# Side-chain swaps in a minibinder against a bacterial N-acetyltransferase domain

The target is a bacterial N-acetyltransferase domain-containing protein.

Target sequence: MIRRMEERDITPLAKLFLQGRRQTFHWVDPSLFHLDDFIEQTRGEEIWVAERGGTVCGFIAVWQPEHFVHHLYVASDWHGQGIGRALLEHGLADSPCKASLKVATRNTAAVAFYHRLGWQHGNETGYCEITGPWCKLCRE

Starting binder: MRLVKRYTRRVARAYREARSSGDERRAREAARAAMAEFAREAGRALERNRDVRRYVGRELRRSVPSDLVNAFLHLFRDPQ

Predicted complex (target, then binder):
Amino acid sequence: MIRRMEERDITPLAKLFLQGRRQTFHWVDPSLFHLDDFIEQTRGEEIWVAERGGTVCGFIAVWQPEHFVHHLYVASDWHGQGIGRALLEHGLADSPCKASLKVATRNTAAVAFYHRLGWQHGNETGYCEITGPWCKLCRE
Amino acid sequence: MRLVKRYTRRVARAYREARSSGDERRAREAARAAMAEFAREAGRALERNRDVRRYVGRELRRSVPSDLVNAFLHLFRDPQ
Repeated sequence: MIRRMEERDITPLAKLFLQGRRQTFHWVDPSLFHLDDFIEQTRGEEIWVAERGGTVCGFIAVWQPEHFVHHLYVASDWHGQGIGRALLEHGLADSPCKASLKVATRNTAAVAFYHRLGWQHGNETGYCEITGPWCKLCRE
Repeated sequence: MRLVKRYTRRVARAYREARSSGDERRAREAARAAMAEFAREAGRALERNRDVRRYVGRELRRSVPSDLVNAFLHLFRDPQ
């Protein structure tokens, strides 16, 4: 089940995000990721939640003015069940064209995931002081 | 941090001074112009430090509309 975020989701999503970033960015000192990052990172963004049997399994945060996928995380116990794809489809349902995201180049699992869904590298690249070099991925 | 505080105050001042004329559109334009200068002159500090972004967001929201502050800070968003 995919639904809009509600206030009751904030605590479990903050924990999911913290654990997800620490697991994903294994080359980064985990103390650089904080529980309150969820609220700060997603301020002003539209959030959809994946729920299975009353348990929050993942979320997507979209900056709607640019159709930008800021964050997409699925709890590790729920990987491999199509939840990430479903979240992406819901989060971009109102985006008939052009969506984009930034992904750390060392986050090879995410790069592979988006590539399998037809996302392609754009022109933009950069560097994040915490997670290292990143590239932009785009979807038509 | 001194540079960040300076530009944060410049954005807030630009908005408030233009808003004093009662013209919201001009106030937003003035704030955006000051934000563009902030990004050019001190954007690296915003890109590199979450505490700086949190400070700037908190300070600007005291006087600048939240949607404008959110759009500005989104330029410095972390990758996945």

All structures here are computed, so every effect on binding is a prediction, not a measurement.

## The binder's C-terminal tail and neighbouring helices

The first design swaps binder Arg48 to Phe, Asp78 to Gly and Gln80 to Phe. Arg48 forms a salt bridge with target Glu129, Asp78 another with target Arg21, and Gln80 hydrogen-bonds to target Tyr114 and the Val69 backbone. The predicted effect on binding is strongly unfavorable. No reliable bound arrangement emerges. Losing these polar side chains probably matters, but their effects cannot be separated.

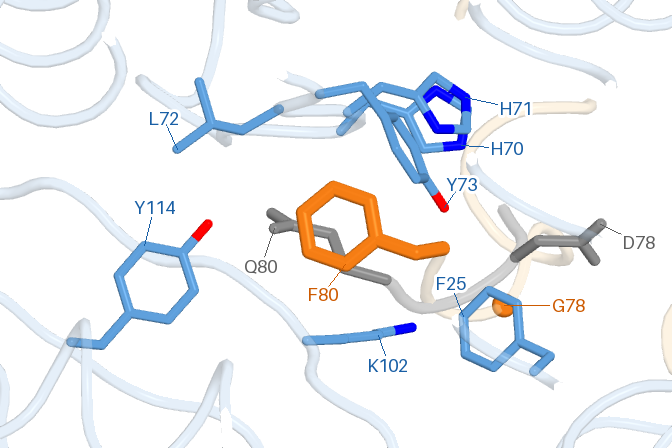
Gln80 to Phe and Asp78 to Gly near target His70, His71 and Tyr114, with old side chains gray, new ones orange and target residues blue. Here and below, any dashes link polar atoms that lie close in one sampled model; some don't hold up in repeat predictions, and the text doesn't count them.

Binder Arg50 to Tyr comes with His74 to Tyr. Arg50 pairs with target Asp36 and Asp37 and touches His34, while His74 hydrogen-bonds to target Glu45 and rests on Trp63 and Phe68. Binding is expected to decrease relative to the starting design, still the current lead. Tyr50 lies against target Gln41, and Tyr74 keeps the aromatic contacts without the hydrogen bond. The rings seem not to repay the lost polar interactions.

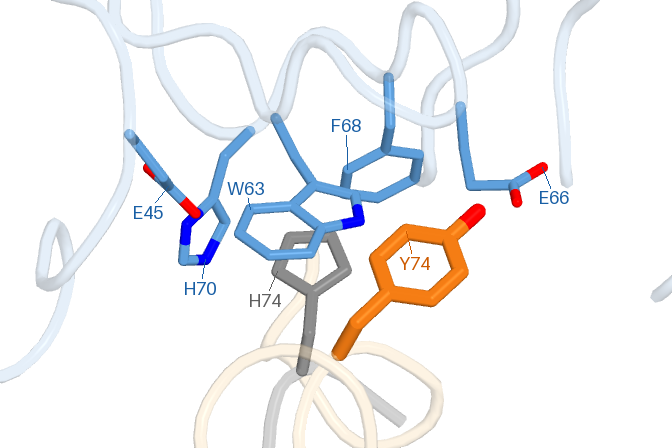
His74 to Tyr beside target Glu45, Trp63 and Phe68.

The next swaps are binder Arg77 to Trp and Asp78 to Gln, at positions that pair with target Glu66 and Arg21, respectively. Under these swaps, the interface is predicted to become weaker. Trp77 spreads over target Glu45, Trp63, Phe68 and His70, and Gln78 hydrogen-bonds to target Arg21 and Gln41. Neutral contacts replace salt bridges, which is the likely cost.

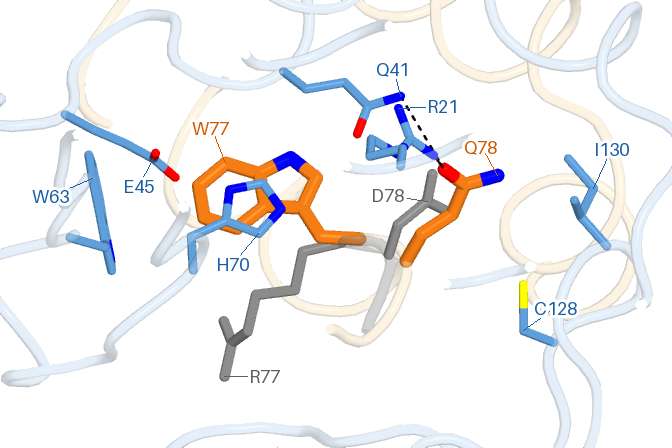
Arg77 to Trp and Asp78 to Gln among target Arg21, Gln41, Trp63 and His70.

Binder Asp78 to Glu is tried alone. Besides pairing with target Arg21, the aspartate hydrogen-bonds to Gln41 and has a backbone hydrogen bond with His70. The swap makes the modelled interaction stronger, and this design becomes the current lead. Glu78 keeps the same partners, while binder Arg50 shifts toward target Leu32 and Ile130. The extra methylene may let the carboxylate meet target Arg21 with less strain.

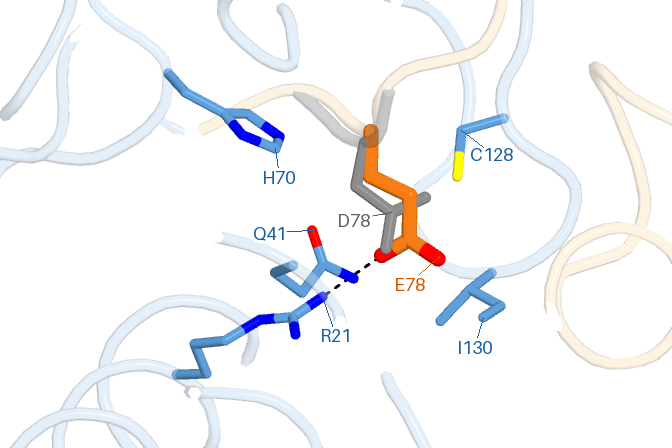
Asp78 to Glu with target Arg21, Gln41 and His70.

Another design combines binder Arg61 to Gln, His74 to Leu and Gln80 to Ile. Arg61 sits near the like charge of target Arg43, His74 bonds to target Glu45, and Gln80 nestles against target His70, His71 and Tyr114. This form is predicted to perform far worse than the current lead. It cannot be placed on the target with confidence. Any relief of repulsion is probably outweighed by aliphatic side chains that cannot hydrogen-bond.

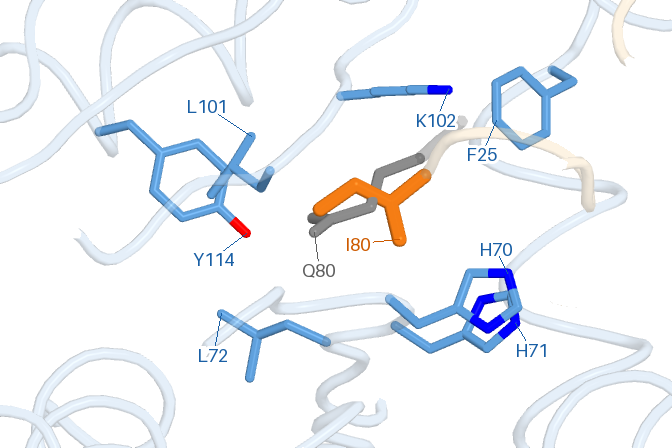
Gln80 to Ile near target His70, His71 and Tyr114.

## The interface rim and the tail

Binder Glu47 to Arg is paired with Arg77 to Lys. Glu47, on helix 2, grazes target Tyr127 and Trp134, while Arg77 pairs with target Glu66 and lies over Phe68 and His70. Predicted affinity holds about steady, so the lead is unchanged. Arg47 finds no lasting partner, and Lys77 moves the salt bridge to target Glu45 and reaches Trp63. This may be an even trade between acidic partners.

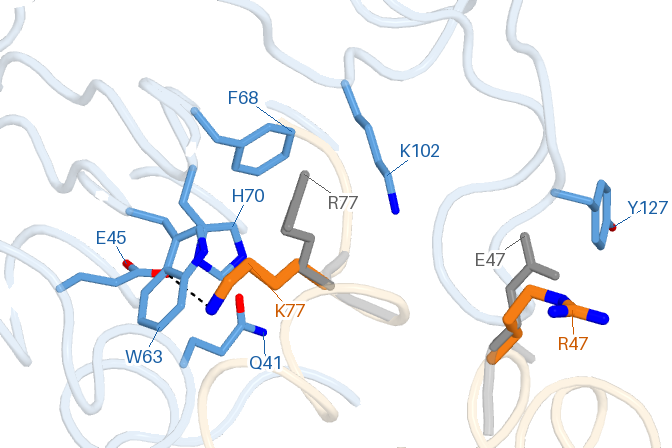
Arg77 to Lys and Glu47 to Arg with target Glu45, Trp63, Phe68 and Tyr127.

Binder Glu47 to Arg returns with Tyr7 to Gln on helix 1 and Glu59 to Arg on helix 3. Apart from the light touch of Glu47, the old residues have no steady hold on the target. The predicted effect is favorable, and all three swaps are carried forward. None of the new side chains engages the target, so their contacts do not explain the gain. A more positive binder may suit this acid-rich site at a distance.

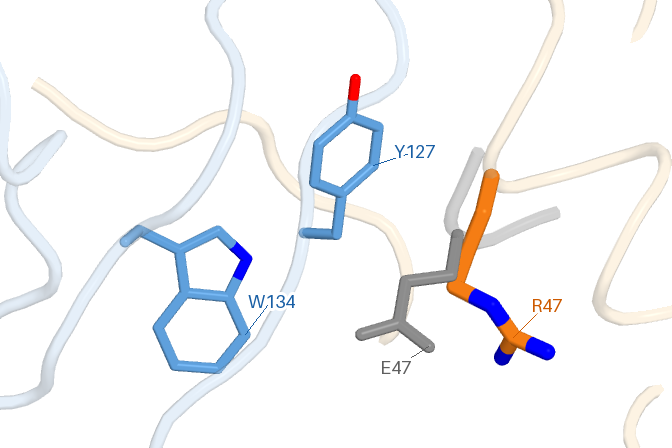
Glu47 to Arg near target Tyr127 and Trp134.

The next design swaps binder Arg50 to Asp, Pro79 to Arg and Gln80 to Arg. Arg50 pairs with target Asp36 and Asp37, Pro79 fits against target Lys102, Val103, Cys128 and Trp134, and Gln80 bonds to target Val69 and Tyr114. Binding is expected to fall sharply relative to the current lead. No dependable complex results. Plausibly, Asp50 repels the acidic patch and the long arginines crowd the tail's site.

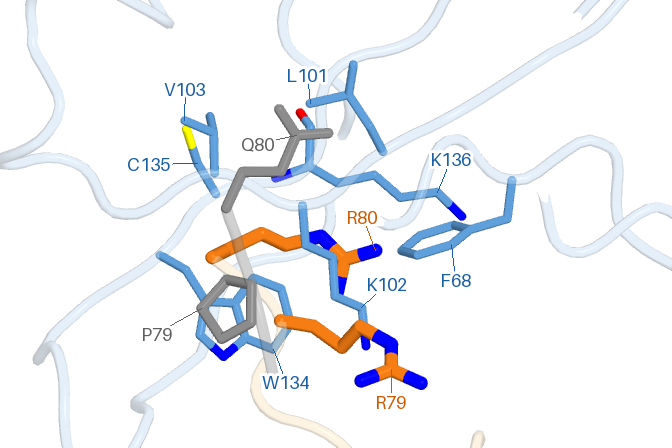
Gln80 to Arg and Pro79 to Arg, laid onto the earlier design's pose, near target Lys102, Val103 and Trp134.

Binder Arg47 to His accompanies Arg50 to Asn. Arg47 has no regular partner, whereas Arg50 engages target His34, Asp36 and Asp37. Under these swaps, the modelled interface becomes weaker. His47 stays unengaged, and Asn50 keeps only a hydrogen bond to target Asp37. Reduced reach and lost positive charge are likely causes.

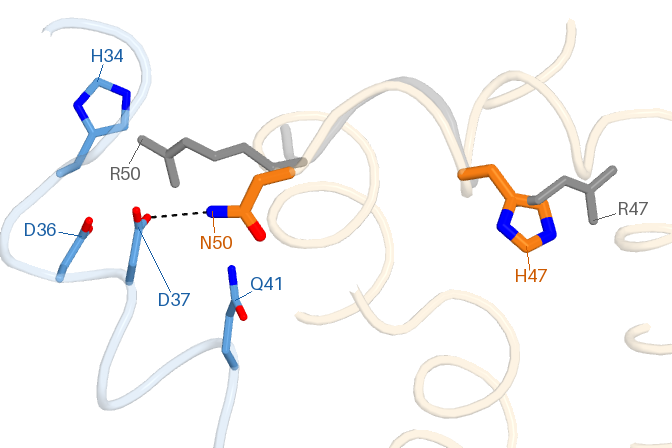
Arg50 to Asn and Arg47 to His with target His34, Asp36 and Asp37.

Binder Phe76 to Tyr is combined with Arg77 to Lys. Phe76, at the end of helix 4, makes no persistent contact, while Arg77 pairs with target Glu66 but sits near the positive Lys102. The swaps make the predicted interaction stronger, and both enter the current lead. Tyr76 brushes target Lys102. Lys77 pairs with target Glu45, lies along Trp63, Phe68 and His70, and has a backbone hydrogen bond with Lys102. Binder Arg50 also moves to target Leu32, Glu129 and Ile130. Lys77 made these same contacts earlier without a net gain, so the benefit may depend on Tyr76 or on the intervening swaps.

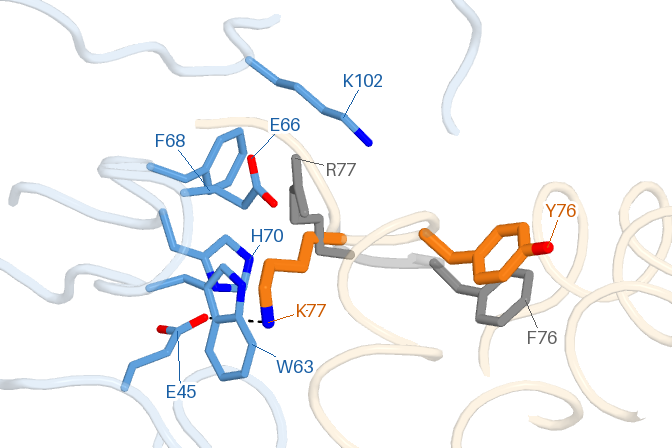
Arg77 to Lys and Phe76 to Tyr beside target Glu45, Trp63, Phe68 and Lys102.

## The target's Arg21, Trp63 and Glu129 surfaces

One design swaps binder Arg53 to Ser, Arg54 to Lys and Glu78 to Lys. Arg53 pairs with target Glu129, Arg54 with target Asp36 and Asp37, and Glu78 with target Arg21. Computed affinity declines steeply. The binder has no convincing placement. A lysine facing target Arg21 is a likely source of repulsion, though the helix 3 swaps may contribute.

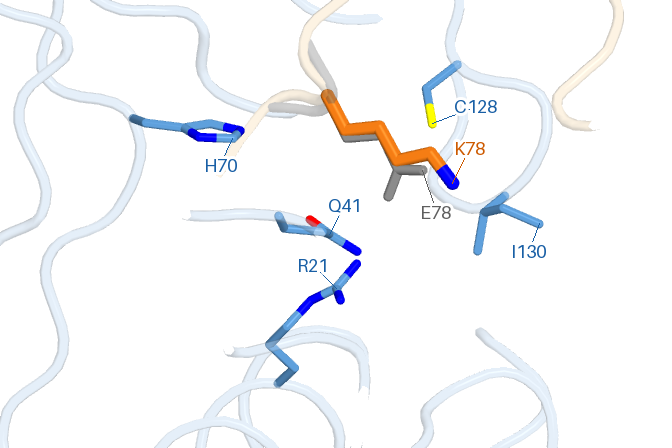
Glu78 to Lys near target Arg21 and Gln41.

Binder Asn70 to Trp changes a helix 4 residue that leans on target Trp63. The prediction is strongly unfavorable. Trp70 still touches that residue and adds target Arg43 and Gly44, while binder Arg50 loses its contacts with target Leu32, Glu129 and Ile130. The bulky indole may push the binder out of its preferred seat despite touching more surface.

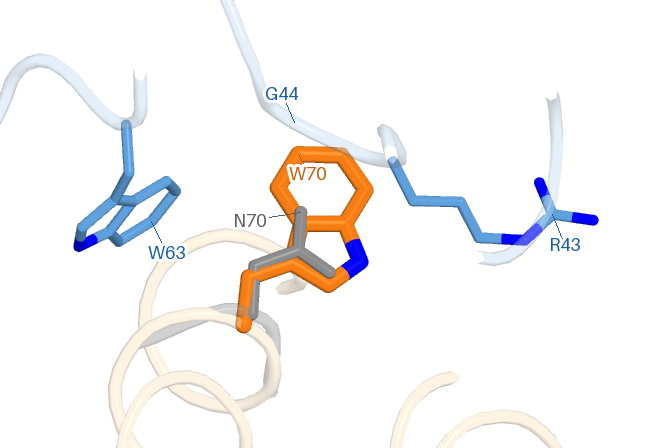
Asn70 to Trp against target Arg43, Gly44 and Trp63.

Binder Arg48 to Glu comes with Lys77 to Arg and Glu78 to Asp. Arg48 now only skims target Glu129, while Lys77 and Glu78 pair with target Glu45 and Arg21. Binding is expected to drop far below that of the current lead. Asp78 retains its salt bridge, but Arg77 has none and leaves target Trp63 and Phe68. Glu48 puts an acid near target Glu129. Each change could share in the loss.

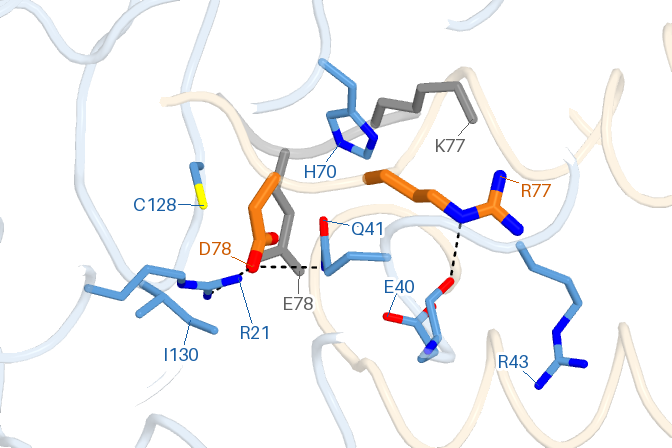
Glu78 to Asp and Lys77 to Arg with target Arg21, Gln41 and His70.

Binder Glu78 to Ile alone replaces the side chain that bonds to target Arg21 and Gln41 and touches Cys128. The interface is predicted to become much weaker. Ile78 contacts target Gln41, Cys128 and Ile130 and keeps backbone hydrogen bonding, but the salt bridge is gone. Hydrophobic contact apparently cannot stand in for the charge pair.

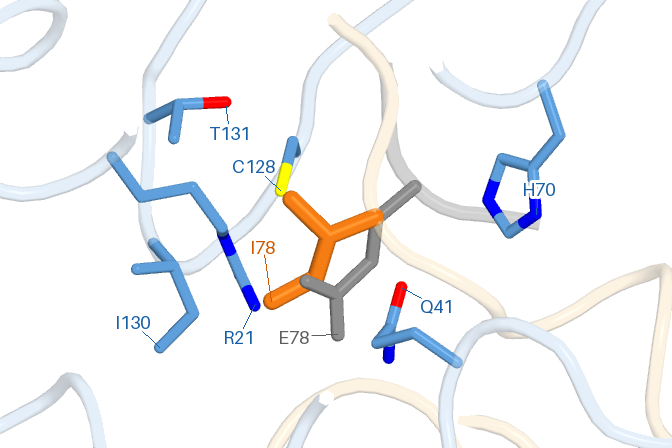
Glu78 to Ile among target Arg21, Gln41, Cys128 and Ile130.

Binder Glu78 to Pro puts a ring in place of the same partner of target Arg21. Relative to the current lead, this makes the modelled interaction far weaker. Pro78 still touches target Gln41, and the backbone hydrogen bond with target His70 survives. The missing carboxylate is again the likely cause, perhaps compounded by a constrained backbone.

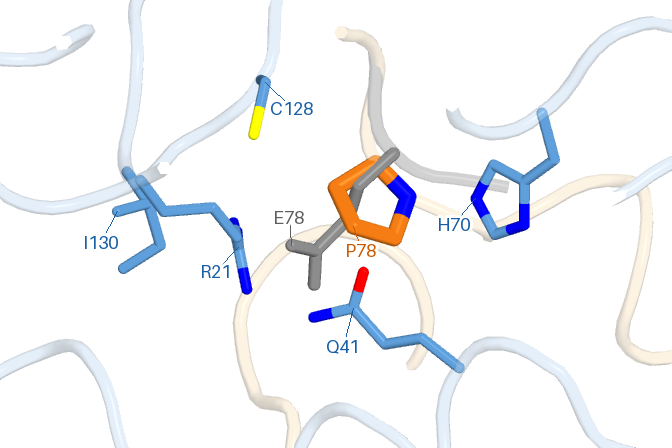
Glu78 to Pro beside target Arg21, Gln41 and His70.

Binder Arg47 to Val is paired with Arg50 to Gly. Arg47 lightly touches target Tyr127 and Glu129, while Arg50 bonds to target Leu32 and Glu129 and rests on Ile130. This form is predicted to perform much worse than the current lead. Val47 remains peripheral and Gly50 disengages. Binder Arg53 also loses target Glu129, and binder Arg54 loses target Asp36. Glycine may loosen helix 3 as well as removing a side chain.

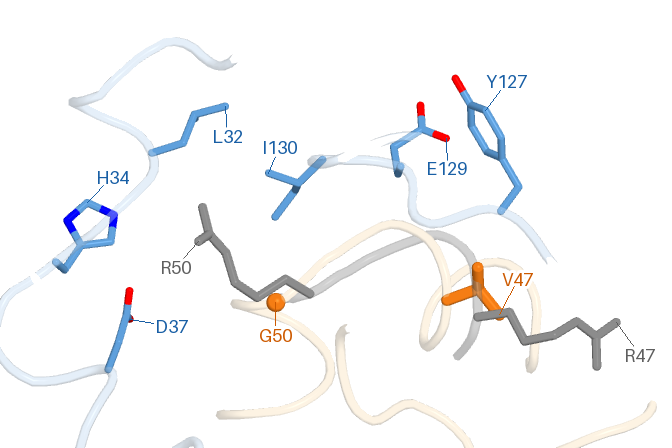
Arg50 to Gly and Arg47 to Val near target Leu32, Tyr127, Glu129 and Ile130.

Binder Glu78 to Gly removes the side chain that reaches target Arg21, Gln41 and Cys128. Predicted affinity declines greatly. Gly78 makes only glancing contact with target His70 and Lys102. The tail probably loses an anchor and becomes more flexible.

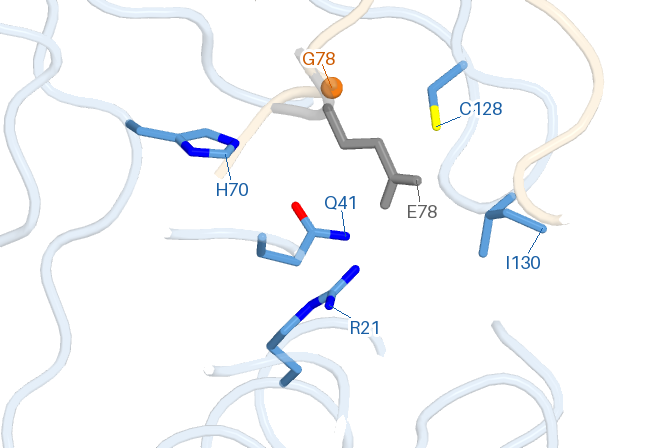
Glu78 to Gly with target Arg21, Gln41 and His70.

Binder Arg48 to His accompanies Arg53 to Lys. Both arginines face target Glu129, Arg48 loosely and Arg53 through a salt bridge. Binding is expected to suffer heavily. His48 grazes target Tyr127 and Glu129, Lys53 finds no steady partner, and binder Arg50 loses its backbone bond with Glu129. Lysine keeps the charge but may lack the reach and geometry of arginine, although this design does not isolate that swap.

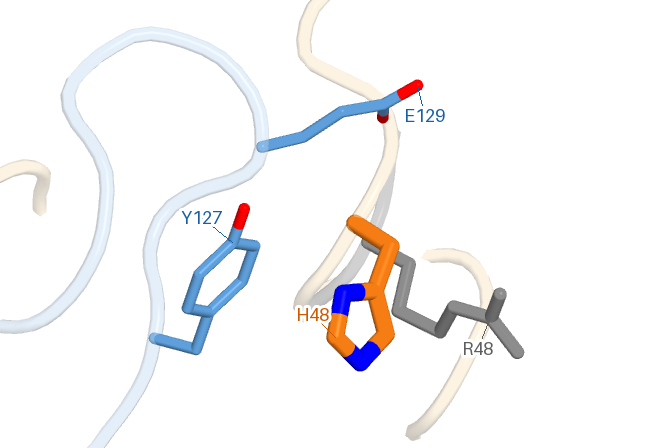
Arg48 to His near target Tyr127 and Glu129.

## The whole interface

The best design carries Tyr7 to Gln, Glu47 to Arg, Glu59 to Arg, Phe76 to Tyr, Arg77 to Lys and Asp78 to Glu. It is predicted to bind far better than the start, with a confidently modelled interface.

Best binder: MRLVKRQTRRVARAYREARSSGDERRAREAARAAMAEFAREAGRALRRNRDVRRYVGRRLRRSVPSDLVNAFLHLYKEPQ

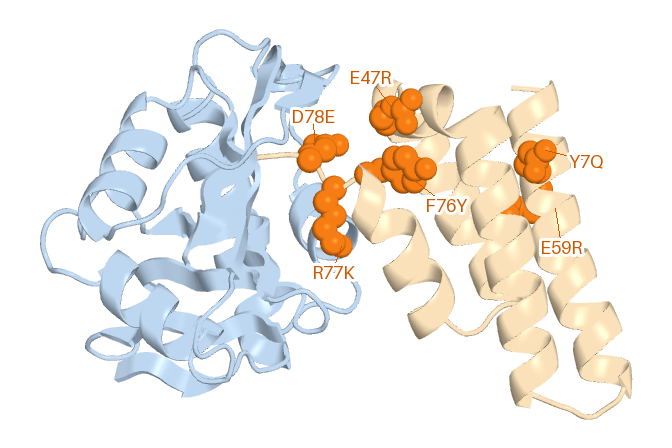
The final complex, with the target pale blue, the binder pale orange and side chains that differ from the start as orange spheres.

The predictions favor a binder anchored by its tail. The clearest preference is for glutamate at binder position 78, facing target Arg21. Aspartate does less well, and isoleucine, proline and glycine do far worse. Lys77, alongside Tyr76, suits target Glu45 and the adjacent aromatic surface. Pro79 supplies compact packing near target Trp134, and Gln80 supplies hydrogen bonds to target Tyr114 and the nearby backbone. Both appear worth keeping, though they are only ever changed alongside other residues.

On binder helix 3, the predictions favor arginines at 50, 53 and 54, facing the target surface around Asp36, Asp37 and Glu129, again on the evidence of combined swaps. On helix 4, they favor keeping the modestly sized, polar Asn70 and His74 against target Trp63. Extra positive charge outside the contact area may help. They disfavor tryptophan at 70, reversed charges at salt bridges, and hydrophobic replacements for the polar anchors.